Mutations in a minibinder against a pyridoxamine 5'-phosphate oxidase family protein

The target is a protein of the pyridoxamine 5'-phosphate oxidase family. Its site is assembled from several strands and the neighboring helices and loops, and it mixes aromatic side chains, charged groups and accessible backbone.

Target sequence: MTKYEKSLYILEELFARDYQFALATSNDNIPSVRFVDTFYDDCAFYIVTYAKSKKVKDIEKNPEISMCNKLYRFSGIARNIGHPLLEENHAIRQKLIEVFEPWYFAHNDENDENMCYVKIELKQGFFYKEDIGYKVDFEERKAEEFPFKVDIID

The starting design, a 93-residue minibinder: MSKGNKYFLKSMKKMINILAGQLLKKAGYSDKEIKKRAKKMKKALKKLMEETDFEWEDEDSVQSLYEDLRAKFGPDDQNVLEEVFTLIMVYLF

Predicted complex (target, then binder):
């Protein structure tokens, strides 16, 4: 198992679930940030959101994004991949319904044409588990492992 | 109240029921007490939306609604409302 393959396994363990990040977008060099709920699958994060939101309008102009929570950091390319009921979204929709139960249908309305998914294809990431840090280049399929301790408590 | 605001209200009521059931049960409240508290939250929510120029697509309007609503309730109910508003705001904005 390569360091890259191991790092993807750890990434799945950490984020293939309902998880929250601060998502940074930009418009005309003006940054904007808000929280989003995410699900990791196959080197991408997915977000269920409203197509008229500022975050979606921003990524349609500039798809470069960054996300962070705790000491986790990711950068990538975000795309509006369209409505949940599009044929090409069938497989991911089934995963998102399960992962975001019970609220997926509580506040999402698939009759709303403005409901959409955003897919963030990862470029670089940093994450850690059990005193090991992982730095990943998804484009080159390379990973580094190093000792990393989150024990600095004020 | 507009069609969009009515849908927003419907969604919020559903989320209040779900999250009150989860969070207040963990805090030790009975099913009867949970239903009573959820009903009060939903009633207060509707009343505030009717008494203001609320617009569901306006982030400042939603934030003001949250601040006004949470001010009417104690800490355990505030936790429910915080989670409800977090979910809807991360979706909309």
């Amino acid at each position: 198992m390569t360091k890259y393959e191991k790092s993807l396994y750890i990434l799945e363990e950490l984020f293939a679930r309902d998880y929250q990040f601060a998502l940074a977008t930009s418009n005309d060099n003006i940054p904007s940030v808000r929280f989003v709920d995410t699900f990791y699958d196959d080197c991408a994060f997915y977000i269920v959101t409203y197509a008229k939101s500022k975050k979606v309008k921003d990524i349609e102009k500039n798809p470069e994004i960054s996300m962070c929570n705790k000491l986790y950091r990711f950068s990538g390319i975000a795309r509006n991949i369209g409505h949940p009921l599009l044929e090409e979204n069938h497989a991911i929709r089934q995963k998102l319904i399960e992962v975001f139960e019970p609220w997926y249908f509580a506040h999402n309305d698939e009759n709303d044409e403005n409901m959409c998914y955003v897919k963030i294809e990862l470029k670089q990431g940093f994450f850690y588990k059990e005193d090991i840090g992982y730095k990943v280049d998804f484009e080159e399929r390379k990973a580094e492992e190093f000792p990393f301790k989150v024990d600095i408590i004020d | 109240m507009s069609k969009g605001n009515k849908y927003f209200l419907k969604s919020m009521k559903k989320m209040i029921n779900i999250l009150a059931g989860q969070l207040l049960k963990k805090a030790g409240y009975s099913d009867k007490e949970i239903k009573k508290r959820a009903k009060k939250m939903k009633k207060a929510l509707k009343k505030l939306m009717e008494e203001t120029d609320f617009e569901w697509e306006d982030e400042d309007s939603v934030q003001s609604l949250y601040e006004d609503l949470r001010a009417k309730f104690g800490p355990d109910d505030q936790n429910v409302l915080e989670e409800v508003f977090t979910l809807i705001m991360v979706y909309l904005f």

All structures and outcomes described here are computed predictions, and none has been verified by measurement.

In the starting design, the binder's first helix lies against target Pro102, Ala106, His107 and Asp109, while binder loop residues Trp56 and Glu57 meet target Tyr50. The end of the fourth helix reaches the target's strands through Val90, Tyr91 and Leu92. Each mutant is made from the best design so far, the incumbent, and is compared with it.

Bearing the L23N mutation, the binder is predicted to bind the target with about unchanged strength. Position 23 is in the first helix, and neither leucine nor the more polar asparagine makes a lasting contact with the target from there. The starting design remains the incumbent.

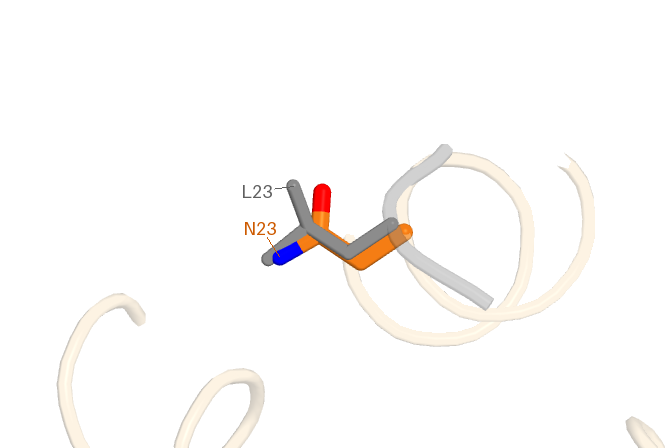
L23N, with the old side chain in gray and the new one in orange; target residues, blue in close-ups, are too distant to appear here. Dashes in these pictures mark polar contacts in a single prediction; the discussion ignores those that don't recur across predictions.

V90G is a probable large improvement in modelled binding. Val90, near the end of the fourth helix, rests against target Phe35 and Val36. Glycine gives up that packing but keeps the backbone hydrogen bond to target Lys55. Meanwhile binder Phe93 gains backbone hydrogen bonds with the backbone of target Lys54 and Lys55. In the first helix, Met15 picks up target Trp103 and Ser11 loses target His107. A plausible reading is that glycine, with no side chain and more backbone freedom, lets the binder's tail settle against the target. V90G is carried forward.

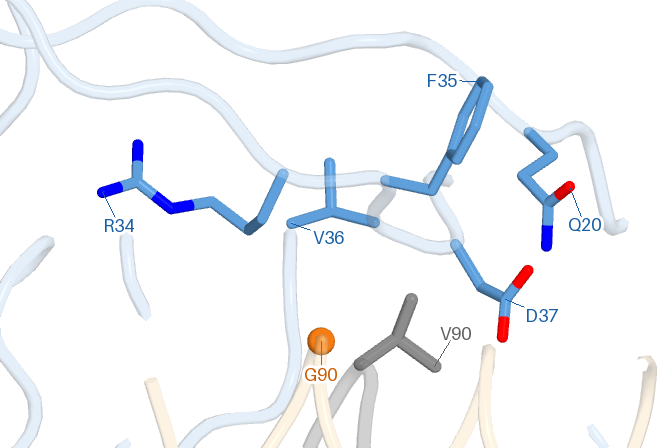
V90G beside target Gln20, Arg34, Phe35, Val36 and Asp37.

The complex with the Y91R mutant is predicted to be far less tight than the incumbent's. Tyr91, in the fourth helix, nestles among target Val48, Thr49, Tyr50 and His107, while its backbone hydrogen bonds to Thr49, Tyr50 and Lys55. Arginine keeps those bonds and adds others to target Asn108 and the His107 backbone, and binder Ser11 gains one to the backbone of target Ala106. Packing against Val48 and Tyr50 is lost, however, and the polar additions apparently cannot replace the fit of the ring.

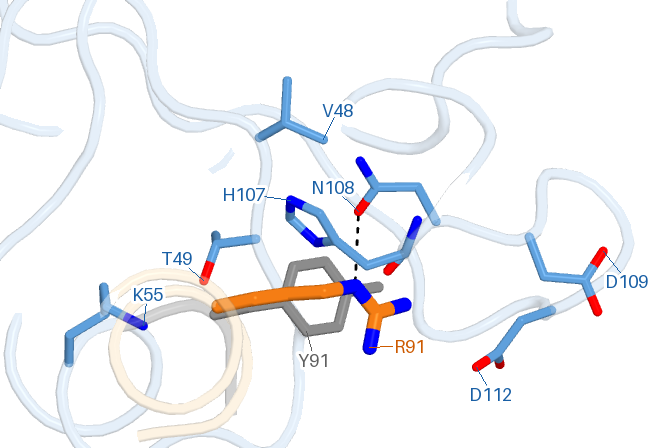
Y91R among target Val48, Thr49, Lys55, His107, Asn108 and Asp109.

Calculations indicate that Y91N strongly disfavors complex formation. Asparagine also preserves the backbone hydrogen bonds of position 91, and its amide bonds to target Asn108 and the Val48 backbone. The bond from binder Ser11 to target Ala106 appears again. Of the tyrosine's packing partners only His107 remains, which suggests that a short polar group leaves too much of this surface uncovered.

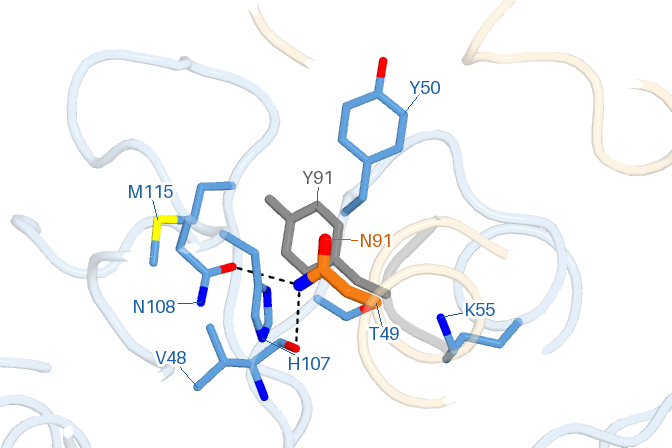
Y91N with target Val48, Thr49, Tyr50, His107 and Asn108.

With Y91M, the binder is expected to bind the target much less strongly. Methionine lies against target Thr49 and His107 but loses Val48 and Tyr50, including the backbone pairing with Tyr50. Although binder Ser11 again bonds to target Ala106, binder Ile88 comes away from target His107, and binder Leu92 from Tyr50. Hydrophobicity alone seems insufficient, perhaps because a flexible chain lacks the broad, flat face of a ring.

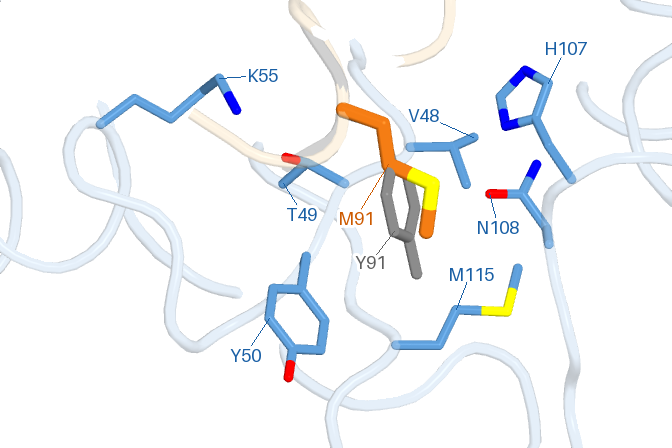
Y91M with target Val48, Thr49, Tyr50, Lys55 and His107.

Y91D is a probable large impairment in modelled binding. Aspartate retains the backbone hydrogen bonds to target Thr49 and Lys55, but it packs only against His107 and loses the backbone pairing with Tyr50. Partly burying a charge may add a cost. What all these replacements share, though, is lost packing against Val48 and Tyr50, making that the likeliest common cause. The incumbent keeps Tyr91.

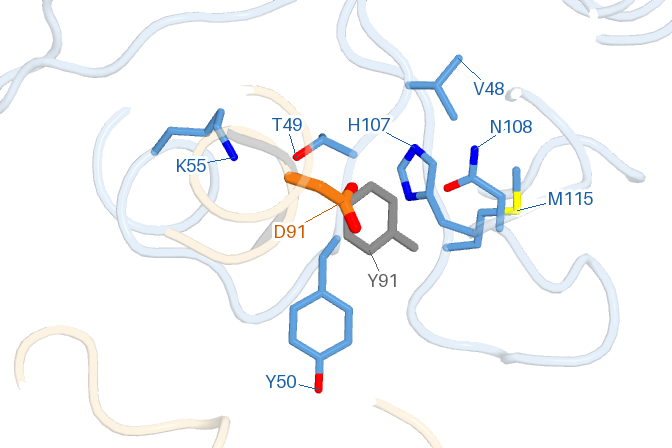
Y91D surrounded by target Val48, Thr49, Tyr50, Lys55 and His107.

The G90F mutant is predicted to form a looser complex than the incumbent. Phenylalanine spreads across target Gln20, Phe35, Val36 and Asp37. Binder Ile18 also gains contact with target Ala106, and binder Tyr91 a hydrogen bond to the backbone of target Thr49. Yet the backbone bonds from binder Phe93 to target Lys54 and Lys55 disappear. They are absent with valine too, so the seating of the tail appears to matter more than local packing. Bulk is not the whole explanation, since the smaller valine trails glycine by more. Gly90 stays.

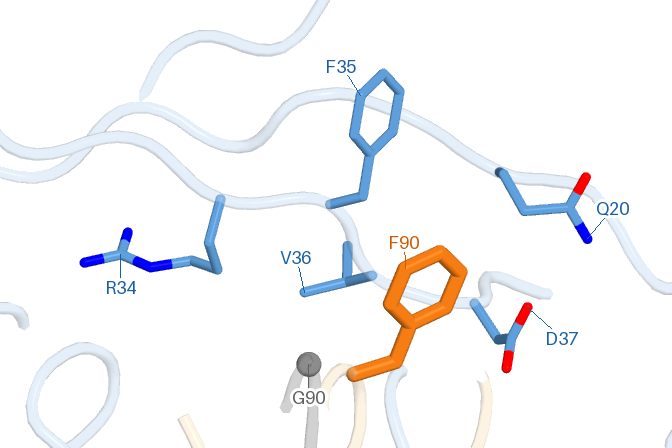
G90F against target Gln20, Phe35, Val36 and Asp37.

By calculation, I18F disfavors complex formation. In the incumbent, Ile18 of the first helix touches both Pro102 and Trp103 of the target, whereas phenylalanine touches only Pro102. The compact, branched isoleucine probably fits this loop better than a larger, rigid ring does, and it is retained.

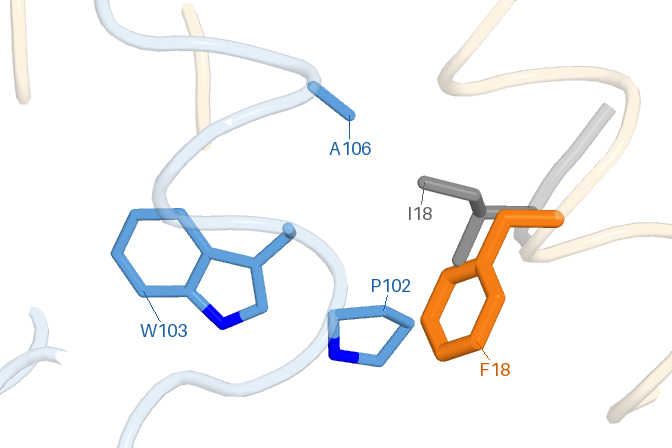
I18F near target Pro102, Trp103 and Ala106.

Carrying N79D, the binder has about the same predicted affinity. This fourth-helix position has no persistent target contact as either the amide or the acid. A hydrogen bond appears between the backbone of binder Leu87 and target His107, but it brings no clear benefit, and the mutation is not kept.

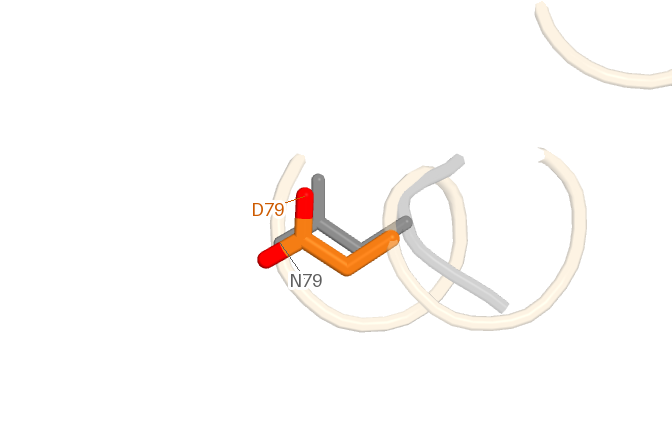
N79D, with no target residue near enough to be drawn.

L87R is a probable improvement in modelled binding. Leu87, about a helical turn before Gly90, only grazes target Asp37, Trp103 and His107 in the incumbent. Arginine forms salt bridges with target Asp18 and Asp37 and lies against Asp37 and Trp103. That chemistry suits a patch where acids adjoin an aromatic ring, since arginine offers a positive tip on a long chain that can also pack. Binder Ser11 regains target His107, and binder Glu83 hydrogen bonds to target Gln20. L87R joins V90G in the incumbent.

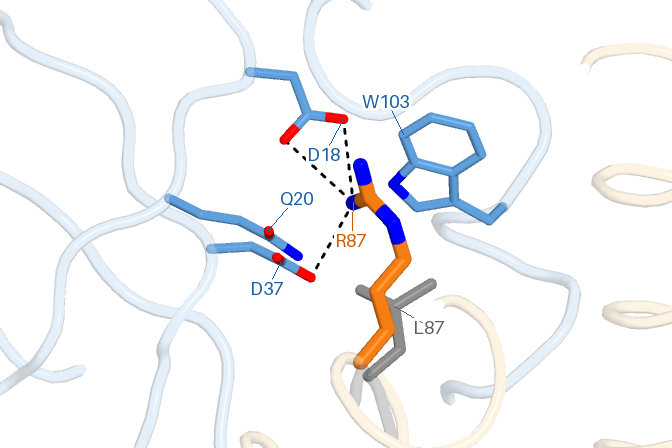
L87R among target Asp18, Gln20, Asp37 and Trp103.

The complex with the L19G mutant is computed to be tighter than the incumbent's. Leu19, in the first helix, has no sustained contact with the target, and glycine only brushes target Trp103. Binder Glu83 trades its hydrogen bond to target Gln20 for packing against Trp103, and binder Met15 loses target Ala106. These small shifts do not explain the gain, particularly as glycine usually destabilizes a helix. The incumbent is now L19G/L87R/V90G.

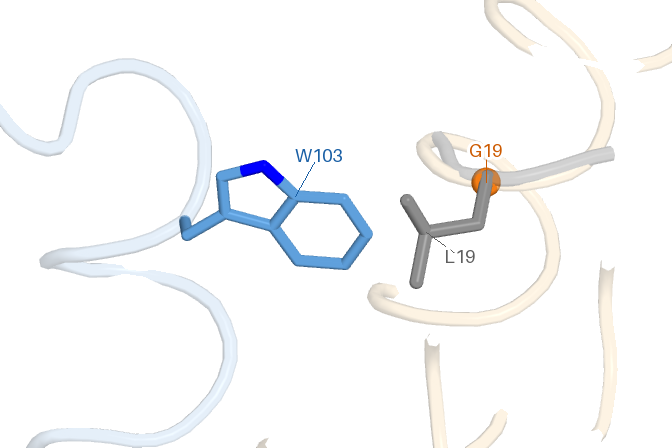
L19G next to target Trp103.

Calculations indicate that R87S disfavors complex formation. Serine hydrogen bonds to target Asp37 and His107, but the salt bridges and this position's packing against Trp103 are gone, as is the contact of binder Ser11 with His107. A short, neutral hydrogen bond donor seems a poor substitute for a charge that reaches both aspartates. Arg87 stays.

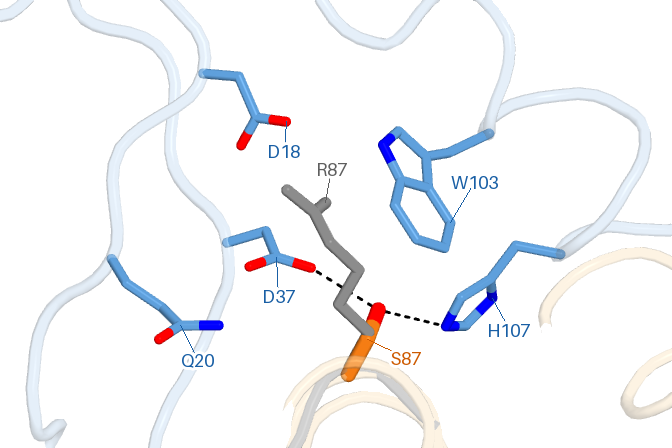
R87S with target Asp18, Asp37, Trp103 and His107.

With E57L, the binder is expected to hold the target about as strongly as before. In the binder's loop, the glutamate's hydrogen bond to target Tyr50 gives way to leucine packing against the same residue, while binder Leu92 loses its own contact there. Binder Tyr7 exchanges packing against target Asp109 for a hydrogen bond to the His107 backbone. The gains and losses may simply cancel, and Glu57 is kept.

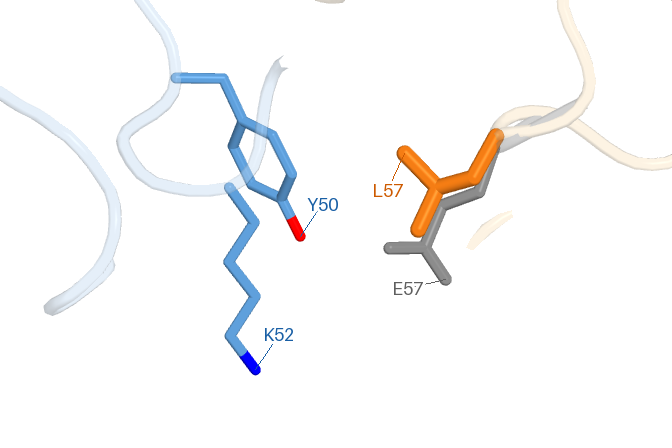
E57L beside target Tyr50 and Lys52.

W56Y is probably a wash for modelled binding. Trp56, in the same loop, leans on target Tyr50, whereas tyrosine hydrogen bonds to it, and binder Glu57 gains a salt bridge with target Lys52. As at position 57, polar and nonpolar contacts with Tyr50 appear to serve about equally. The incumbent is unchanged.

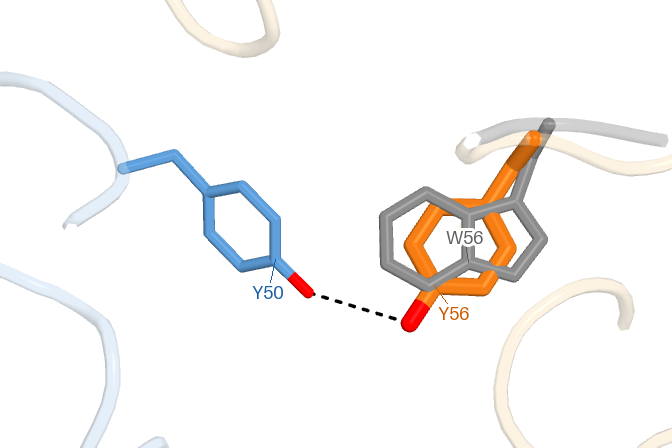
W56Y next to target Tyr50.

The E83M mutant is predicted to bind about as tightly as the incumbent. Glutamate and methionine both rest against target Trp103 from the fourth helix, with no other change in contacts. This suggests that the contact uses the body of the side chain and does not depend on its charge. Glu83 remains.

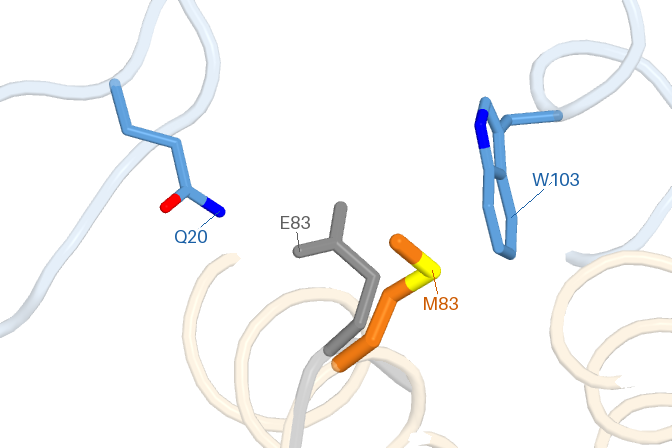
E83M near target Gln20 and Trp103.

In the calculations, R87Y disfavors complex formation. Tyrosine packs against target Asp37 and His107 and hydrogen bonds to Asn108, but it forms no salt bridges and does not keep the Trp103 contact. With leucine, serine and tyrosine all behind arginine, the likely requirement is positive charge combined with reach, which a large neutral side chain cannot supply. Arg87 is retained.

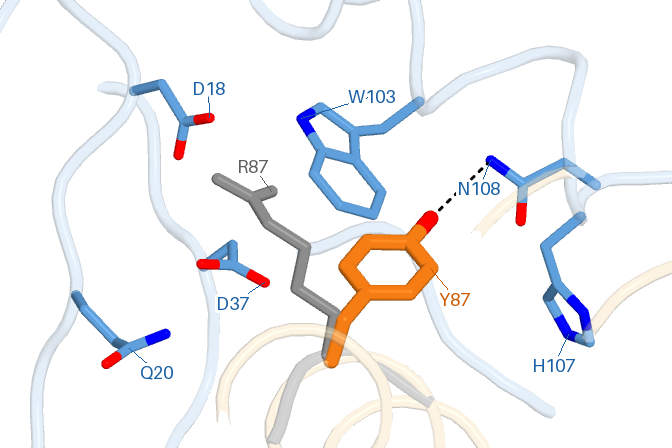
R87Y among target Asp18, Asp37, Trp103, His107 and Asn108.

Bearing F93Y, the binder shows essentially unchanged predicted affinity. Either residue at the binder's C-terminus pairs its backbone with that of target Lys54 and Lys55, so an added ring hydroxyl plausibly has little to contribute. Binder Glu57 loses its hydrogen bond to target Tyr50 at no evident cost. The mutation is not carried forward.

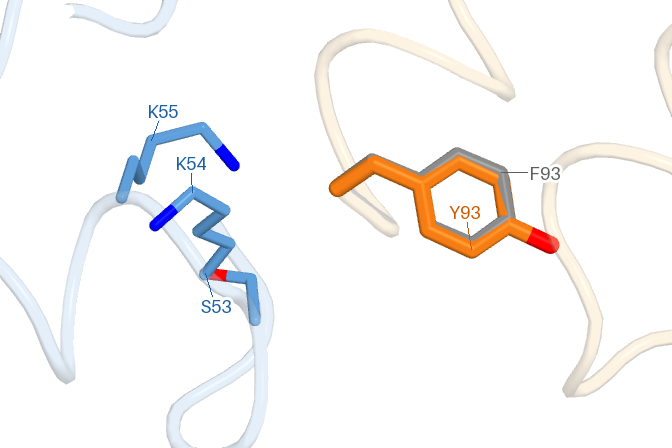
F93Y alongside target Ser53, Lys54 and Lys55.

The best design overall is L19G/L87R/V90G. It ranks far above the starting design in predicted binding, and its interface is modelled with confidence.

Final sequence: MSKGNKYFLKSMKKMINIGAGQLLKKAGYSDKEIKKRAKKMKKALKKLMEETDFEWEDEDSVQSLYEDLRAKFGPDDQNVLEEVFTRIMGYLF

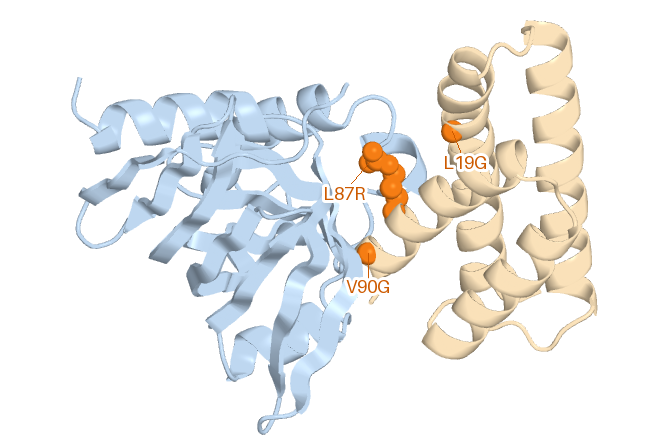
The whole final complex, with the target in pale blue, the binder in pale orange and the L19G/L87R/V90G positions as orange spheres.

The predictions favor a binder anchored by the end of its fourth helix. Position 91 calls for tyrosine, packed among target Val48, Thr49, Tyr50 and His107 and held by backbone hydrogen bonds, although no other aromatic residue has been tried there. Position 90 does best as glycine, apparently because it lets the backbone of residue 93 pair with target Lys54 and Lys55. Position 87 does best as arginine, bridging target Asp18 and Asp37 while lying against Trp103. On the first helix, the predictions prefer isoleucine at 18, against target Pro102 and Trp103, and glycine at 19, for reasons that remain unclear.

Binder positions 23, 56, 57, 79, 83 and 93 each tolerate the one alternative tried. The changes to avoid are a charged, small polar or flexible nonpolar residue at 91, valine or phenylalanine at 90, a neutral residue at 87, and phenylalanine at 18. In these models, added contacts do not pay when they come at the expense of the tyrosine's packing, the arginine's salt bridges or the backbone pairing of the tail.